Interviewer: How does a nanobody grip helices that mix exposed acids with greasy side chains? The target is a RelE/StbE family mRNA interferase toxin from the Patescibacteria group.

Target: MHLRTLTVRLKMSSIKSKRIEFTNLFNKQRDSAPLDVKIAFRDALELFLEHPTHAALRNHTLAGKYAGVHSIDVTADWRALYRKESEQIIFVALGTHAELYG

Starting nanobody, numbered sequentially: QVQLQESGGGLVQAGGSLRLSCAASGQTSSLRRMGWFRQAPGKEREFVALIHLSFDDTYYADSVQGRFTISRDNAETTVYLQMNSLKPEDTAVYYCAAAVYRVGGGLEDFDYWGQGTQVTVSS

In silico complex, binder last:
Amino acid sequence: MHLRTLTVRLKMSSIKSKRIEFTNLFNKQRDSAPLDVKIAFRDALELFLEHPTHAALRNHTLAGKYAGVHSIDVTADWRALYRKESEQIIFVALGTHAELYG
Amino acid sequence: QVQLQESGGGLVQAGGSLRLSCAASGQTSSLRRMGWFRQAPGKEREFVALIHLSFDDTYYADSVQGRFTISRDNAETTVYLQMNSLKPEDTAVYYCAAAVYRVGGGLEDFDYWGQGTQVTVSS
């Protein structure tokens, strides 16, 4: 009987041909995040689906141990990480800047 | 511009139910989320429930989880708060709020607020 975000399936955007998927790790990190971050992630995801290169997302590729991974802003301190594949976009991590890069 | 009008408040005995409505009018197509907040006398305004209009995802404060349900009309920009198993501590002015798109905003970062509707739960 949970009315939490994690039980609702994500709709694929008709503008994008790719499916949006979430790893088990991402889901665990989302479940443990503060409520305001959970809500903020949905805001960021909506913008990402409509305009993935929008300046507010600061969407960019990462280097080093995260080569091939992309980052978008969720809040001032929180980031969501994803990989782009031919048929899908996979969100792989959610955390603070320190948790992810520190 | 968006205007929000709450209705459905009133006096109810503990254990009872009320359904609040929030009708949005004006330039409503740009709204991305709507929610309910409440403020009891002498206390800070607190989050109650929120719905993302694009995904229909819902979120609740711990104090109301399982007792309150936020929902919306398919055809109109009207949001409802079904309040069941009411307790005296639910007594407050309930505010509807709505927001356009944003990234990096906080939980209470809403653009439009209603005037509020009083809910009083007697023991």

Designer: All structures and binding effects here are computed, not measured. Initially, binder R32 and R33 in CDR1 pair with target acids E46, E50 and D43. CDR2 covers the target's I39 to L49 stretch, while CDR3 reaches target L47, A56 and V74.

Interviewer: Should L107N, in CDR3, bind worse than the parent sequence?

Designer: Yes, it is predicted to be worse. The leucine only grazes target D36 and I39. With asparagine, no reliable pose emerges to explain the loss.

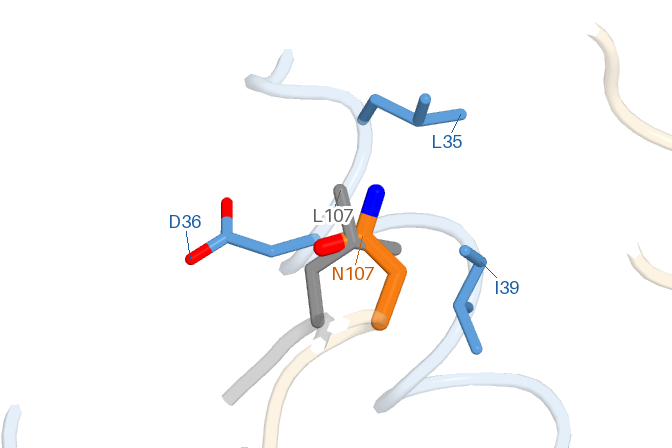
L107N near target L35, D36 and I39, with the old side chain gray, the new orange and target residues blue. The close-ups each come from a single predicted structure, whose polar contacts are dashed; a bond that most other predictions lack is treated as absent in the text.

Interviewer: Could L107R boost affinity?

Designer: Yes, a large boost is predicted. Arginine packs against target L35 and forms a salt bridge and backbone hydrogen bond with D36, probably supplying the charge partner leucine cannot. This becomes the parent sequence.

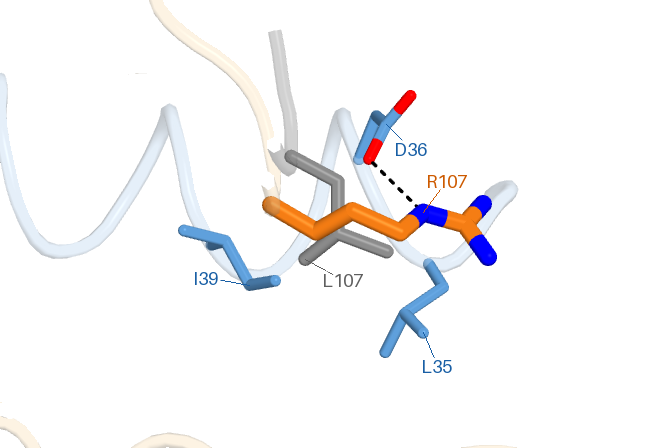
L107R beside target L35, D36 and I39.

Interviewer: What's the likely effect of S54R+A99R+G104P?

Designer: A large predicted loss. In the parent sequence, CDR2's S54 hydrogen-bonds to target E46. In CDR3, G104 bonds backbone to backbone with target V74, and A99 has no stable contact. The variant has no dependable pose, and blame cannot be assigned.

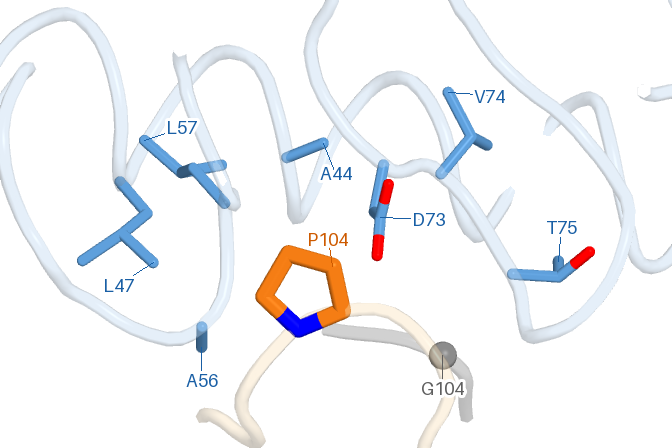
G104P near target A44, D73 and V74.

Interviewer: Does V103G make a better binder?

Designer: No, a much worse one is predicted. This CDR3 valine rests on target A56 and D73. Glycine loses those contacts, and the neighboring backbone bond to target V74 goes too, suggesting that valine steadies the loop.

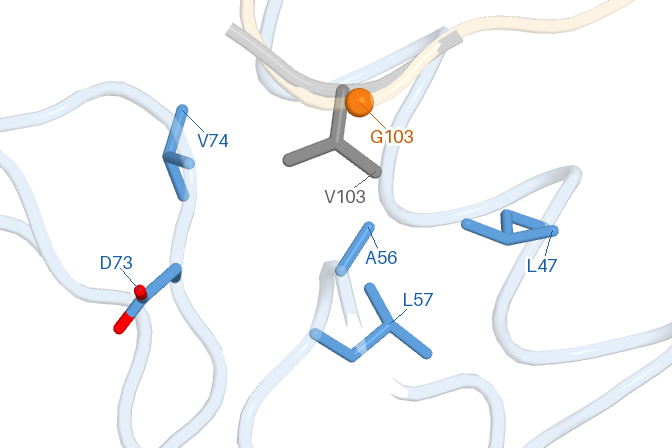
V103G near target A56, D73 and V74.

Interviewer: Describe how S54R+F55S+G104P binds.

Designer: Much more weakly, in the prediction. Binder R54 gains a salt bridge to target E50, and P104 packs around target V74. But CDR2's F55 loses its packing on target L6, L45 and L49, and the pose shifts. Removing the ring may outweigh the gains.

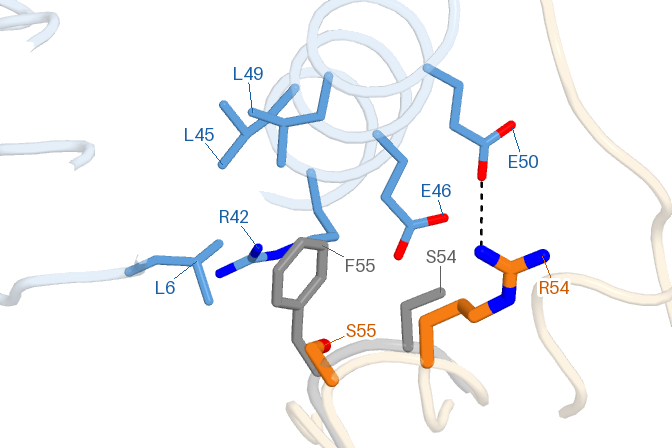
F55S and S54R near target L6, E46, L49 and E50.

Interviewer: Assess whether H52Y+S54R+G104P damages binding.

Designer: It doesn't; predicted binding improves greatly. In CDR2, Y52 keeps histidine's hydrogen bonds to target D43 and the I39 backbone, and now packs on D43. R54 bridges target E46 and E50, plausibly suiting that acidic pair better than serine. P104 trades the backbone bond for packing on target A44 and V74. All three carry forward, sharing the credit.

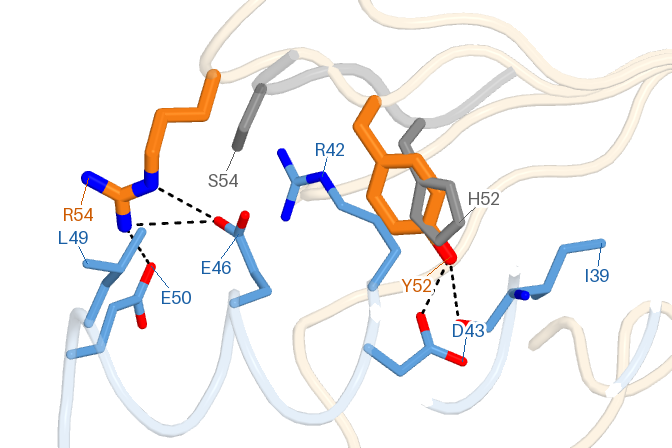
H52Y and S54R beside target I39, D43, E46 and E50.

Interviewer: Should F55A+Y59T+G105V bind worse than this parent sequence?

Designer: Yes, far worse by prediction, with no settled pose. In the parent sequence, CDR2's F55 covers target L6, V8 and L49, and Y59 covers L35, I39 and R42. Shrinking both probably sacrifices packing, though valine might also crowd the target helix that CDR3's G105 skims.

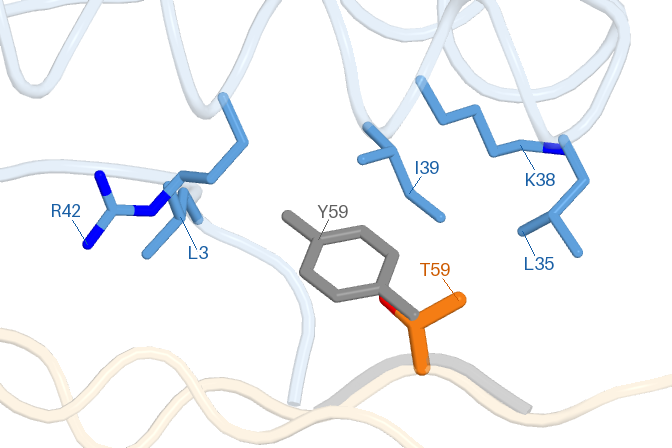
Y59T laid onto the parent sequence's pose, near target L35, I39 and R42.

Interviewer: Could R33H+Y59A+G105A strengthen binding?

Designer: No, it likely weakens predicted binding sharply. Binder R33 loses the charge that pairs with target D43, Y59 loses its ring, and G105 gains a methyl. No trustworthy pose results, and the effects cannot be separated.

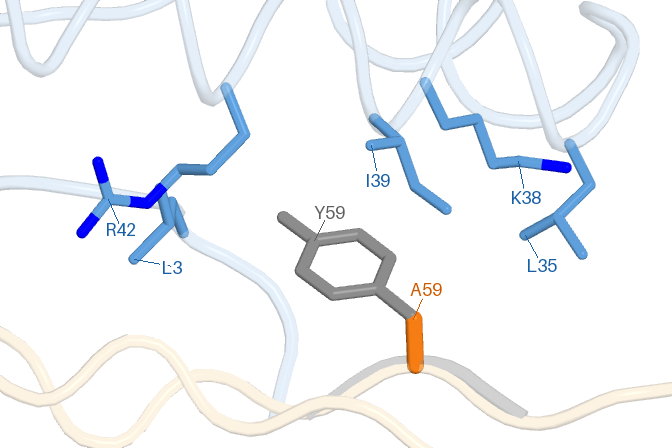
Y59A laid onto the parent sequence's pose, near target L35, I39 and R42.

Interviewer: What should F55S do alone?

Designer: A loss is expected. Serine hydrogen-bonds to target R42 but abandons L6, V8 and L49, while binder R32 loses its salt bridge to target E46. The new polar contacts apparently cannot replace hydrophobic packing.

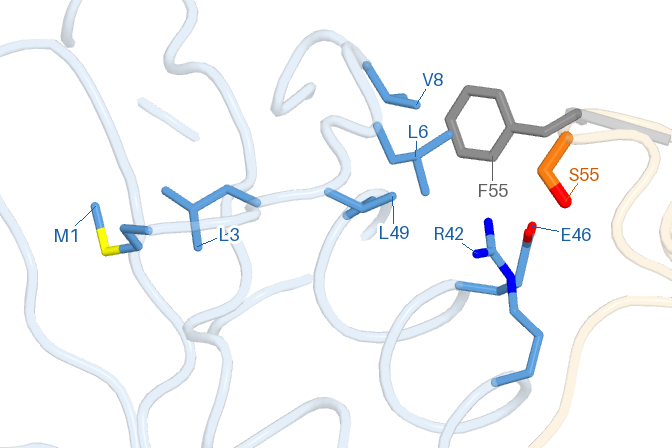
F55S near target L6, V8, R42 and L49.

Interviewer: Does F55S+Y101T+R107E improve the binder?

Designer: No, it is predicted to be far worse, without a credible pose. Besides F55, it removes the CDR3 ring lying on target L47 and H51. It also puts an acid where arginine pairs with target D36, inviting repulsion.

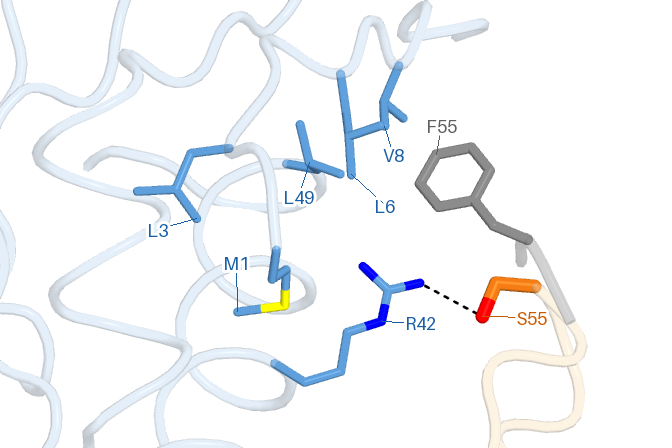
F55S near target L6, V8 and L49.

Interviewer: How does R33S+Y101F+P104G compare with the parent sequence?

Designer: It is predicted to bind more tightly. Binder F101 keeps tyrosine's packing on target L47 and H51 and adds E46 and E50. S33 gives up the salt bridge to target D43, but binder R102 forms one, perhaps compensating. The restored G104 makes no lasting contact. No single change is isolated, and together they make the new parent sequence.

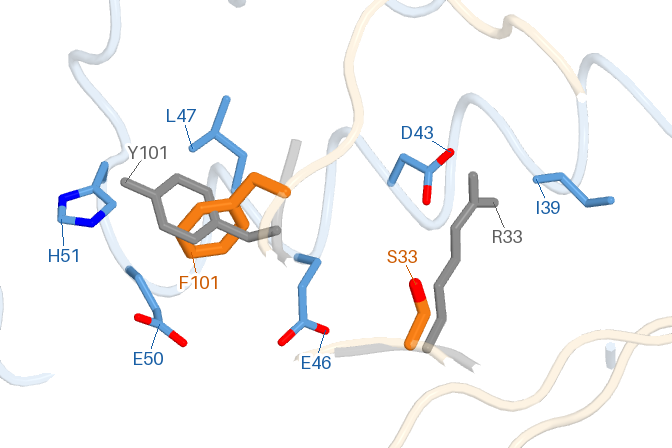
Y101F and R33S near target D43, E46, L47 and H51.

Interviewer: Does R102F harm binding?

Designer: It does; predicted binding suffers badly, and no firm pose remains. This CDR3 arginine packs and pairs with target D43. With binder R33 already gone, phenylalanine probably leaves that acid without a positive partner.

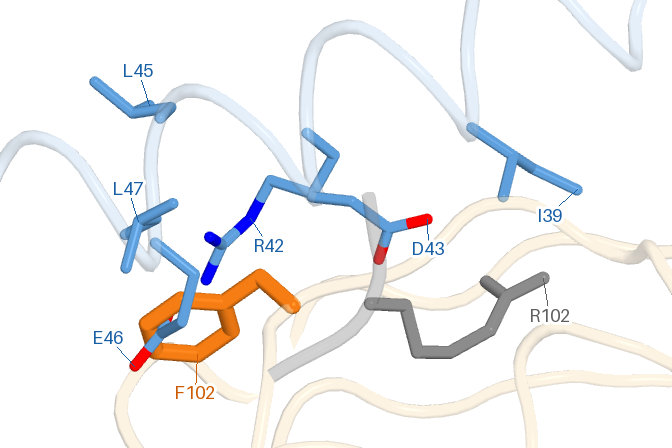
R102F laid onto the parent sequence's pose, near target R42, D43 and E46.

Interviewer: Should L50A+R54F+R102K bind worse?

Designer: Yes, much worse in the model, and in a different pose. CDR2's position 50 loses target I39. Position 54 leaves the acids for target F22, R30 and F41, and K102, though still positive, leaves D43. Losing several anchors together may explain the move.

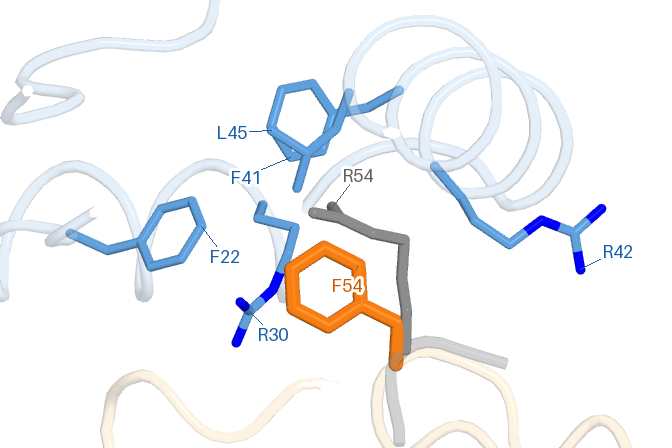
R54F near target F22, R30 and F41, with the old binder laid onto the new pose.

Interviewer: Could F55M+Y59T+F101Q raise affinity?

Designer: No, a steep fall is predicted. Three binder rings go, from patches around target L6, I39 and L47. Flexible or polar replacements may cover these poorly, but there is no convincing pose to inspect.

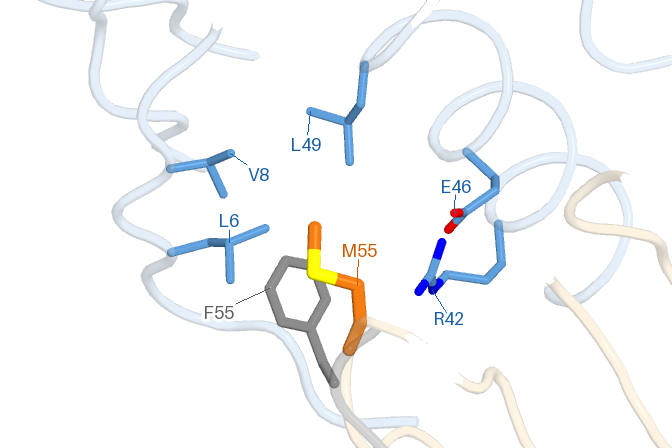
F55M laid onto the parent sequence's pose, near target L6, V8 and L49.

Interviewer: What's the likely effect of R32H+Y52H+F55P?

Designer: A large computed loss, with the binder docking differently. Position 32 gives up its salt bridges to target E46 and E50, position 52 loses its hydrogen bonds, and P55 lands on target K65. Histidine serves at 52 in earlier designs, so I suspect the other changes more.

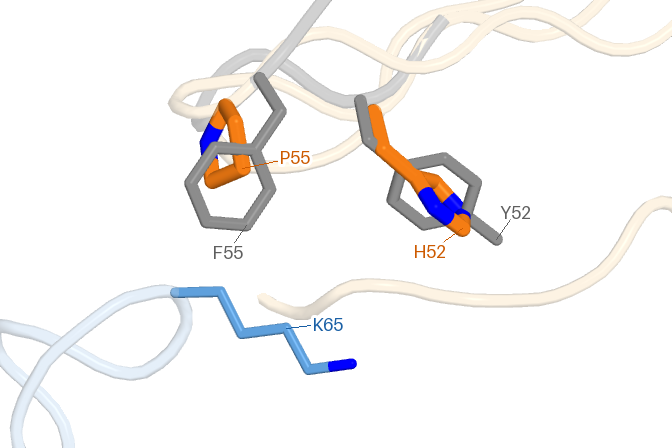
F55P and Y52H with target K65, the old binder laid onto the new pose.

Interviewer: Does Y52F+F101L+G106S make a better binder?

Designer: No, a far worse one is predicted, and the pose shifts. Binder F52 still packs but lacks the hydroxyl to bond with target I39 and D43. L101 loses the patch around target L47, and CDR3's position 106 makes no steady contact either way. The missing hydroxyl and ring could both matter.

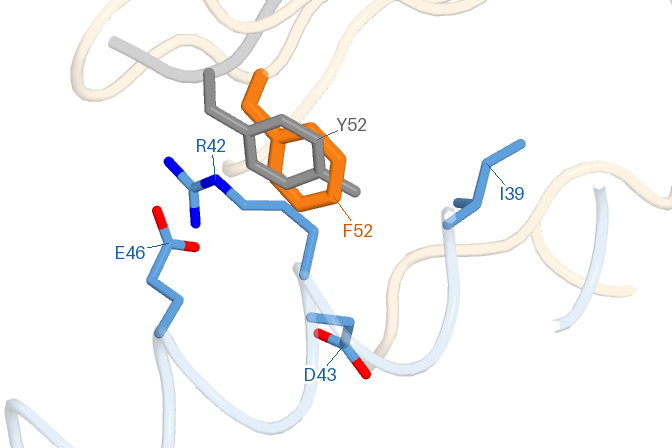
Y52F beside target I39, R42, D43 and E46.

Interviewer: Which design comes out best overall?

Designer: The one from round eleven, carrying R33S+H52Y+S54R+Y101F+L107R. Its modelled interface is confident, and its predicted binding is far better than the start's.

Final sequence: QVQLQESGGGLVQAGGSLRLSCAASGQTSSLRSMGWFRQAPGKEREFVALIYLRFDDTYYADSVQGRFTISRDNAETTVYLQMNSLKPEDTAVYYCAAAVFRVGGGREDFDYWGQGTQVTVSS

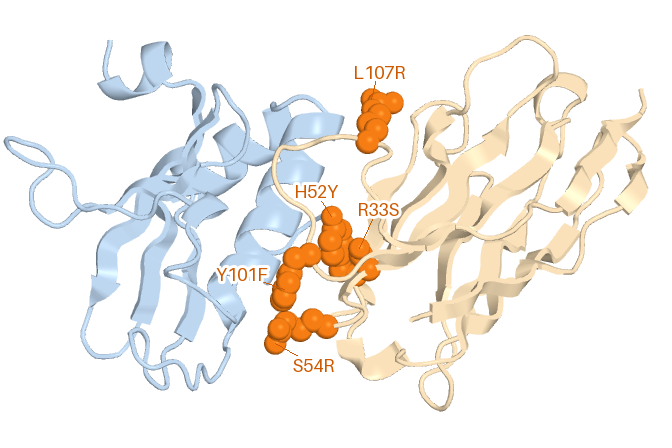
The final complex, target pale blue and binder pale orange, with side chains that differ from the start as orange spheres.

Interviewer: What does this target want from a binder?

Designer: The predictions favor arginines facing its acids: binder R107 at target D36, R102 at D43, and R32 and R54 at E46 and E50. They also favor hydrophobic cover: binder F55 on target L6, V8 and L49, Y59 on L35 and I39, and F101 and V103 around L47. Binder position 52 suits a ring that can hydrogen-bond.

Single changes support binder positions 55, 102, 103 and 107; the rest is inferred from contacts and combined changes. The predictions argue against shrinking the hydrophobic anchors, placing an acid opposite target D36, or leaving target D43 without a positive partner.